Reshaping a nanobody against a fungal phosphorelay protein

The target is a phosphorelay intermediate protein from Dikarya: MTTLESLPEDVIDIEVFGQLLEMDEEDEREFSQSLVWNYFEQAESTFASMDTALAEKNLQELSTLGHFLKGSSAAVGVIKVRDSCEAMQHYGKQFDADADSPIDEETALSKLTQRLSSVKEEYREAEKVLRTFFGA

The starting binder is a nanobody: DVQLVESGGGLVQAGGSLGLSCAASGTDFFTYLAGWYRQAPGKQREMVATSFFGLGTYYADSAKGRFTISRDNAKNTVYLQMNSLKPEDTAVYYCNYYVVGPGYSARLYWGQGTQVTVSS

Structure prediction before any mutation:
Amino acid sequence: MTTLESLPEDVIDIEVFGQLLEMDEEDEREFSQSLVWNYFEQAESTFASMDTALAEKNLQELSTLGHFLKGSSAAVGVIKVRDSCEAMQHYGKQFDADADSPIDEETALSKLTQRLSSVKEEYREAEKVLRTFFGA
Amino acid sequence: DVQLVESGGGLVQAGGSLGLSCAASGTDFFTYLAGWYRQAPGKQREMVATSFFGLGTYYADSAKGRFTISRDNAKNTVYLQMNSLKPEDTAVYYCNYYVVGPGYSARLYWGQGTQVTVSS
Repeated sequence: MTTLESLPEDVIDIEVFGQLLEMDEEDEREFSQSLVWNYFEQAESTFASMDTALAEKNLQELSTLGHFLKGSSAAVGVIKVRDSCEAMQHYGKQFDADADSPIDEETALSKLTQRLSSVKEEYREAEKVLRTFFGA
Repeated sequence: DVQLVESGGGLVQAGGSLGLSCAASGTDFFTYLAGWYRQAPGKQREMVATSFFGLGTYYADSAKGRFTISRDNAKNTVYLQMNSLKPEDTAVYYCNYYVVGPGYSARLYWGQGTQVTVSS
């Protein structure tokens, strides 16, 4: 088994992920692996829904989807996706949390377009790390 | 921060049915999963059913086909419908919630337990 300490700490929140692993029966990772695989399916489905919402310029739906995946990513400890989804949640509300300022619709859509592309890359990085951890 | 209250336990004849519920109180948290465990006297606590937010459910072999987990996200409540009950199902049933709160703190919470007794 790959050890918890070998996980890249800038990708996986080891304290959160460690709590998830504590739900397993001794010497097994079947439950935690199923939980993480459910996260993979959820994330990929959410990205597809975000693509659709972005094409429709539906900022409210993008905010809702961002909030949703932020929570799921936080639960698994996927740091970069969690943080990107939080930013996207706010862009969907026409707010730039990093700049602490409101933004207009055109700017919000532009930032969402860029962030959706980068969050998919952040997700793929985390997915590889987690699949390696479980040996799958 | 989060308090869980189970209800619905009791005494039932073999072959009967019971519905359990578990309500989570509190605000500012995201529920990633909620589920049910049970513990019979002298035995280890075992998973019965788990419901993942947005996706699937997970059942122990002993529960498949007889028990159904469901959730009402608006009420922050998880349910376990138990049918075709057997004396072997006698146990204290505990709900649990795995939640994410402010600052991305993740915590596993357990309810106080509710007794289910199945008589022959």

The site is mostly helical, with a nonpolar stretch including target Met23, Phe31, Leu35, Phe68 and Ala75, and polar neighbors such as Gln19, Asn38, Gln42 and Glu86. Numbering runs sequentially along each chain, with no antibody scheme. Every structure and binding effect here is computed, and none is measured. Each mutant is compared with the template, the best design so far, and every swap is in the binder.

1. S105K changes a CDR3 serine with no lasting hold on the target. Predicted binding is essentially unchanged, and the template stays. The lysine finds no partner either, which probably explains why its charge matters little.

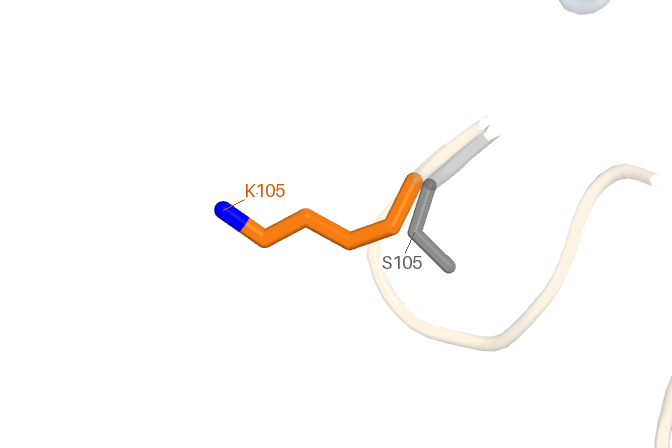
S105K, with no target residue near enough to draw; close-ups show old side chains in gray, new ones in orange and target residues in blue. Only one of the repeated predictions is pictured each time, with dashes for its possible hydrogen bonds; the text follows the consensus of the predictions, so the two can differ.

2. Y32R/R107A replaces CDR1's Tyr32, which lies against target Leu35, Ser72 and Ala75 and hydrogen-bonds to the Leu35 backbone, and Arg107, which grazes target Gln19. The calculation strongly disfavors the pair. No reliable pose emerges. A charge in the tyrosine's largely nonpolar seat is a plausible cause, though the swaps are not separated.

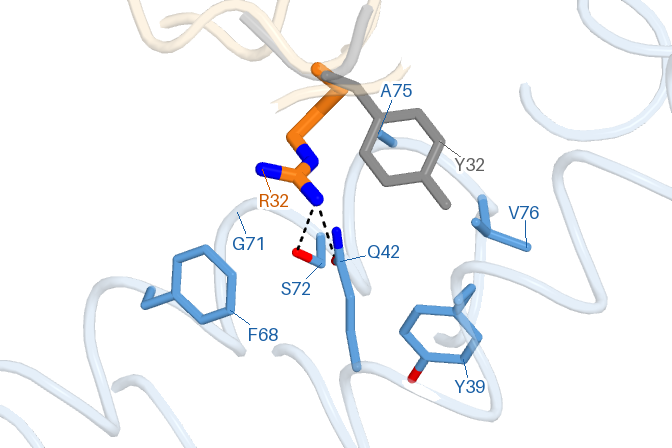
Y32R, with target residues including Phe68, Ser72 and Ala75.

3. Y32V changes the same tyrosine alone. This mutant is predicted to bind worse. The pose shifts, valine sits against target Ala74 and Ala75, and binder Thr50 loses target Phe31. A short side chain probably cannot span the space the ring fills.

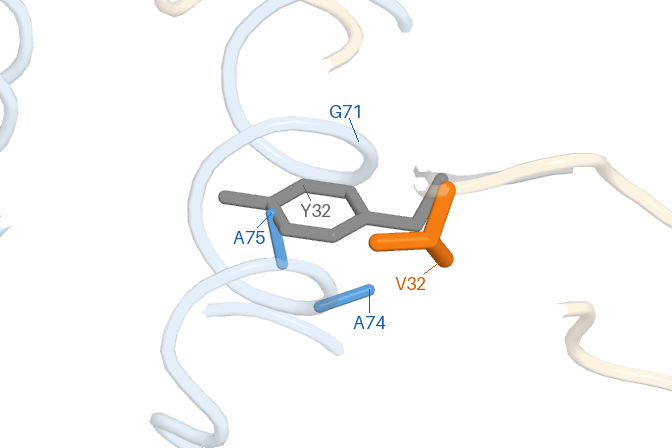
Y32V near target Gly71, Ala74 and Ala75, with the old binder laid onto the new pose.

4. F30S/F53L removes two rings: Phe30 rests on target Gly71, while Phe53 touches target Phe68 and hydrogen-bonds through its backbone to Gln42. The modelled interaction gets weaker. Serine makes no stable contact and leucine only brushes Gln42, so lost aromatic packing at either position may be responsible.

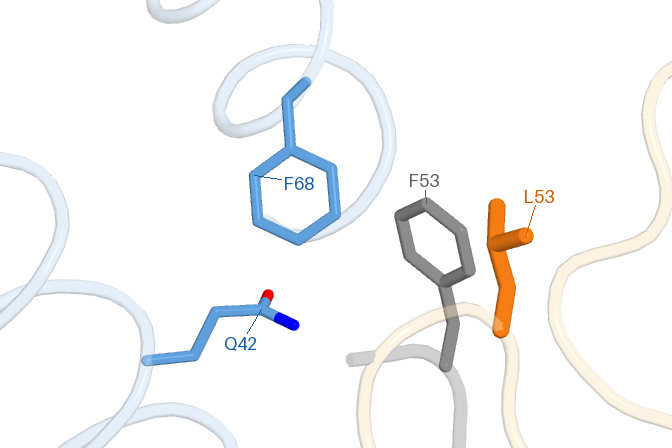
F53L beside target Gln42 and Phe68.

5. L55G/S105K pairs the earlier lysine swap with removal of a CDR2 leucine that leans on target Gln42. The calculation strongly favors this mutant, which becomes the template. Neither new residue holds the target, but binder Phe52 gains target Ser34. Since S105K alone is neutral, glycine is the likely cause, perhaps letting the loop settle more comfortably.

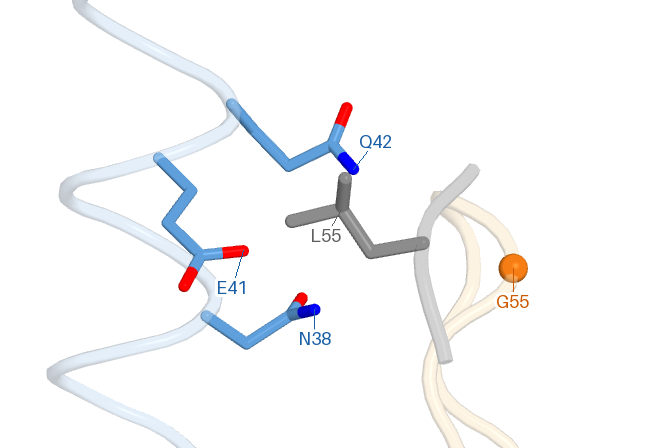
L55G near target Asn38, Glu41 and Gln42.

6. F30R/Y58F alters Phe30, on target Gly71, and Tyr58, which now covers target Glu30, Phe31 and Ser34. The pair is predicted to impair binding severely. Arginine hydrogen-bonds to target His67, but Phe58 keeps only Ser34, and binder Glu46 ends up near target Glu25. Reduced packing and like-charge repulsion may outweigh the new bond.

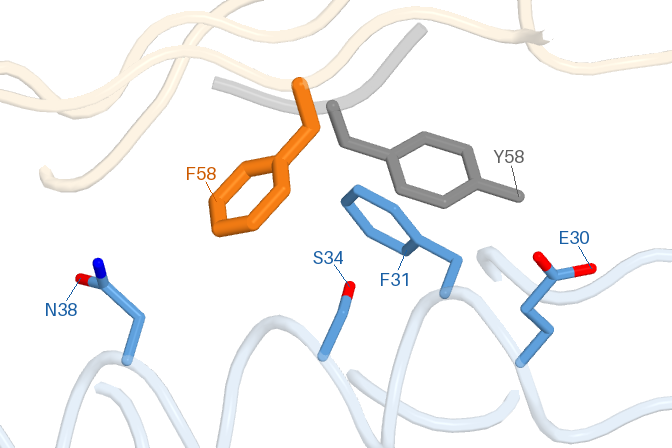
Y58F with target Glu30, Phe31, Ser34 and Asn38.

7. Y32K/L33N replaces Tyr32, on target Leu35, Ser72 and Ala75, and Leu33, on target Met23 and Leu35. The modelled interaction gets much weaker. Lysine has no settled contact, asparagine hardly reaches the surface, and binder Tyr104 loses target Lys70 and Ala74. Polar groups seem poorly suited to this greasy patch.

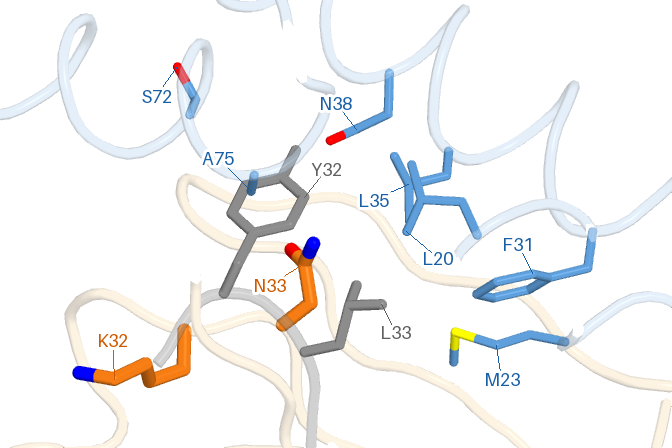
L33N and Y32K among target residues including Met23, Leu35 and Ala75.

8. L33Y/V100R changes that leucine again, along with CDR3's Val100, which nestles against target Ala74 and Ala75. Predicted binding is far worse. The complex has no dependable pose, so any explanation is tentative, but both replacements are larger and could crowd the interface.

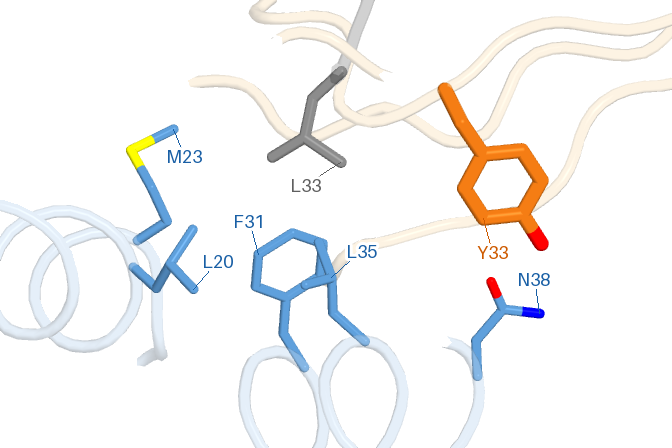
L33Y with target residues including Met23, Phe31 and Leu35.

9. L33K/A106D puts charges in place of Leu33, on target Met23 and Leu35, and Ala106, whose backbone hydrogen-bonds to target Gln19. The mutant is heavily disfavored by the calculation. The nanobody adopts a different pose, with neither new residue engaged. The cost of burying either charge may drive the move.

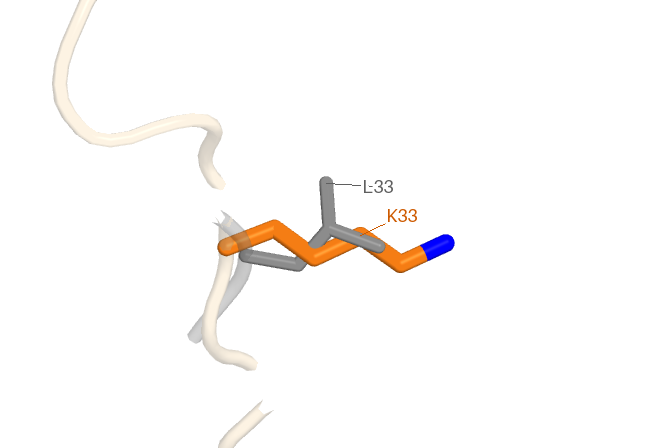
L33K, with the old binder laid onto the new pose and no target residue close enough to draw.

10. T50I/G56Y enlarges two CDR2 residues: Thr50, against target Phe31, and Gly56, just within reach of target Asn38. Modelled binding weakens sharply. Isoleucine keeps Phe31 and tyrosine meets Asn38, yet binder Phe52 loses target Ser34. The loop may be disturbed, though these contacts hardly explain so large a drop.

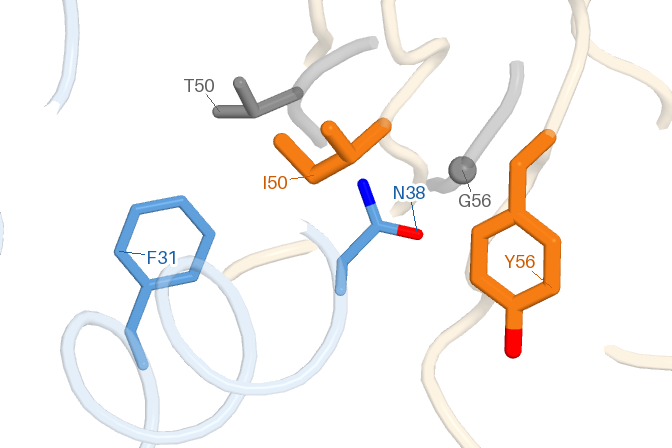
G56Y and T50I with target Phe31 and Asn38.

11. Y58W/Y98K replaces Tyr58, over target Glu30, Phe31 and Ser34, and Tyr98, which touches target Leu20 and Ala75 and hydrogen-bonds to the Ala75 backbone. This mutant is predicted to bind much worse. Tryptophan retains only Phe31 and lysine only Leu20, while binder Ala106 and Leu108 lose their partners. Both sides of the interface appear to loosen.

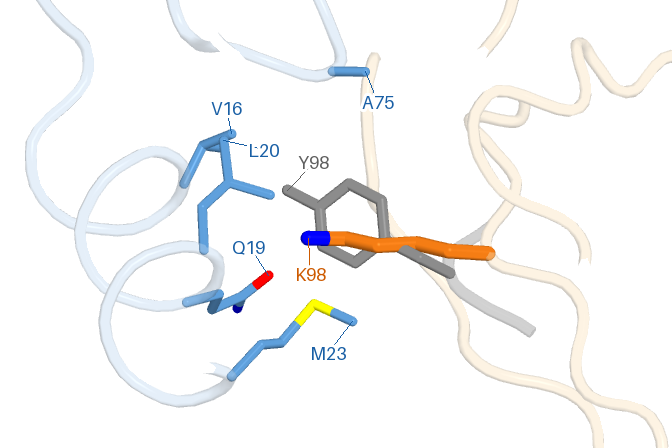
Y98K with target residues including Leu20, Met23 and Ala75.

12. L108Q changes a CDR3 leucine lying against target Met23. The swap is predicted to improve binding and joins the template. Glutamine keeps Met23, and binder Thr31 gains target Gly71, although Tyr32 and Leu33 give up some packing. The contacts do not clearly explain the gain; a polar tip may simply suit this spot.

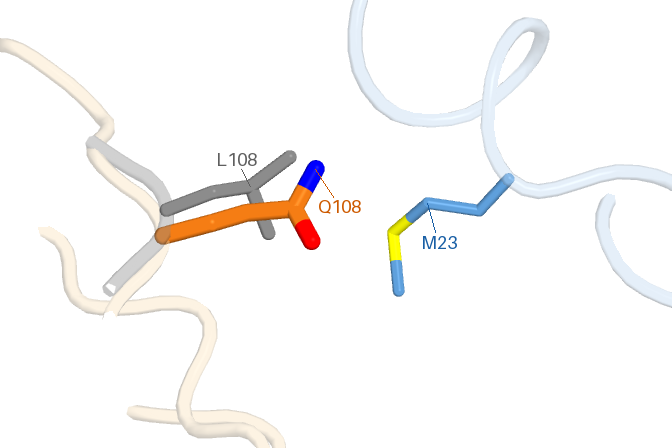
L108Q beside target Met23.

13. L33A/G56S trims Leu33, now on target Leu35, and adds a side chain at Gly56, beside target Asn38. The calculation disfavors the pair by a wide margin. Ser56 and binder Tyr32 both hydrogen-bond to Asn38, but alanine loses contact, and binder Ala106 drops its bond to target Gln19. The new bonds may not repay the lost packing or glycine flexibility.

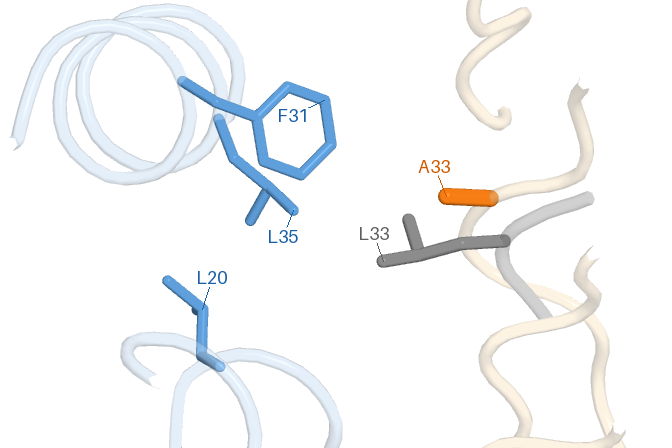
L33A with target Leu20, Phe31 and Leu35.

14. Y58K/N96Y replaces Tyr58, across target Glu30, Phe31 and Ser34, and Asn96, which skims target Met23. Predicted binding falls steeply. Lysine forms a salt bridge with Glu30 and Tyr96 reaches Met23 and Phe31, but binder positions 52 and 58 both lose Phe31. The new ring may displace better packing.

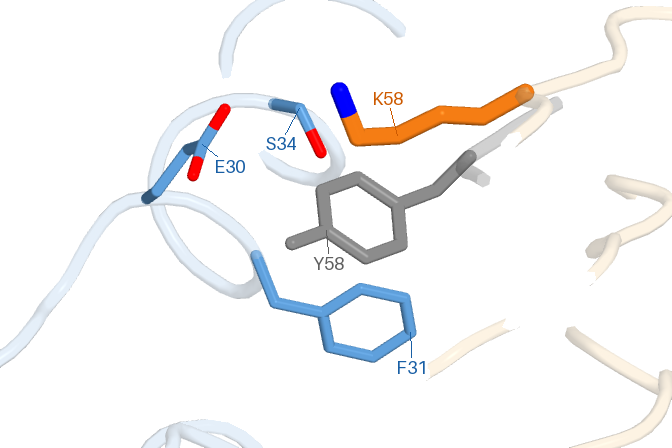
Y58K with target Glu30, Phe31 and Ser34.

15. A34M/R107L changes Ala34, which has no regular target contact, and Arg107, at the fringe of target Gln19. The modelled interaction gets stronger, and both swaps are kept. Neither new residue gains a partner, but binder Phe30 picks up target Phe68, and Tyr32 regains target Leu35 and Ser72. The benefit is probably indirect and cannot be assigned to one swap.

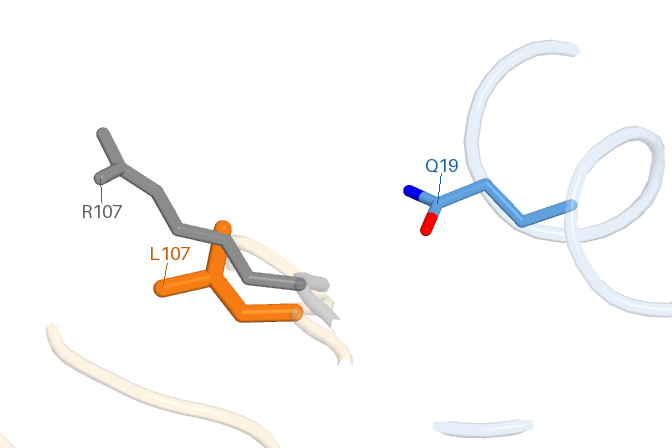
R107L next to target Gln19.

The best design carries A34M/L55G/S105K/R107L/L108Q and is predicted to bind far better than the start, with a confidently modelled interface: DVQLVESGGGLVQAGGSLGLSCAASGTDFFTYLMGWYRQAPGKQREMVATSFFGGGTYYADSAKGRFTISRDNAKNTVYLQMNSLKPEDTAVYYCNYYVVGPGYKALQYWGQGTQVTVSS

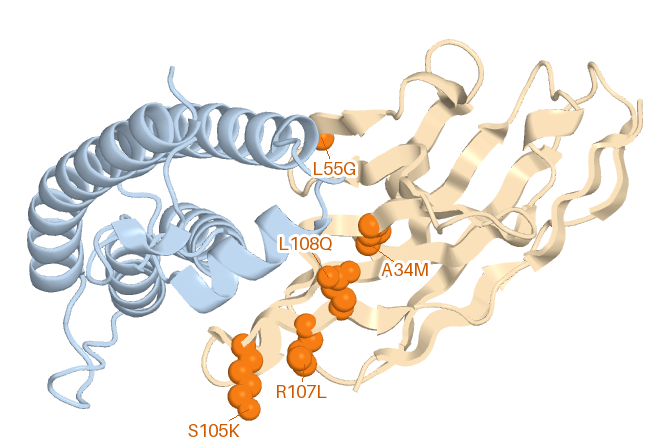
The final complex, with the target in pale blue, the binder in pale orange and side chains that differ from the start as orange spheres.

For this target, the predictions favor a broad aromatic and nonpolar face. In CDR1, that means Phe30 over target Phe68 and Gly71, Tyr32 against Leu35 and Ala75, and Leu33 against Met23 and Leu35. In CDR2, Thr50, Phe52 and Tyr58 gather around target Phe31, while Phe53 meets Phe68. In CDR3, Tyr98 and a compact Val100 cover target Ala75, Tyr104 hydrogen-bonds to Glu86, and the Ala106 backbone bonds to Gln19. Only Tyr32 among these is tested alone, so the other preferences are less certain.

The predicted gains come from residues around that core: glycine at 55, glutamine at 108, and methionine at 34 together with leucine at 107. The calculations argue against shrinking the core side chains, placing charges on the nonpolar patch, or trading established packing for a new hydrogen bond or salt bridge.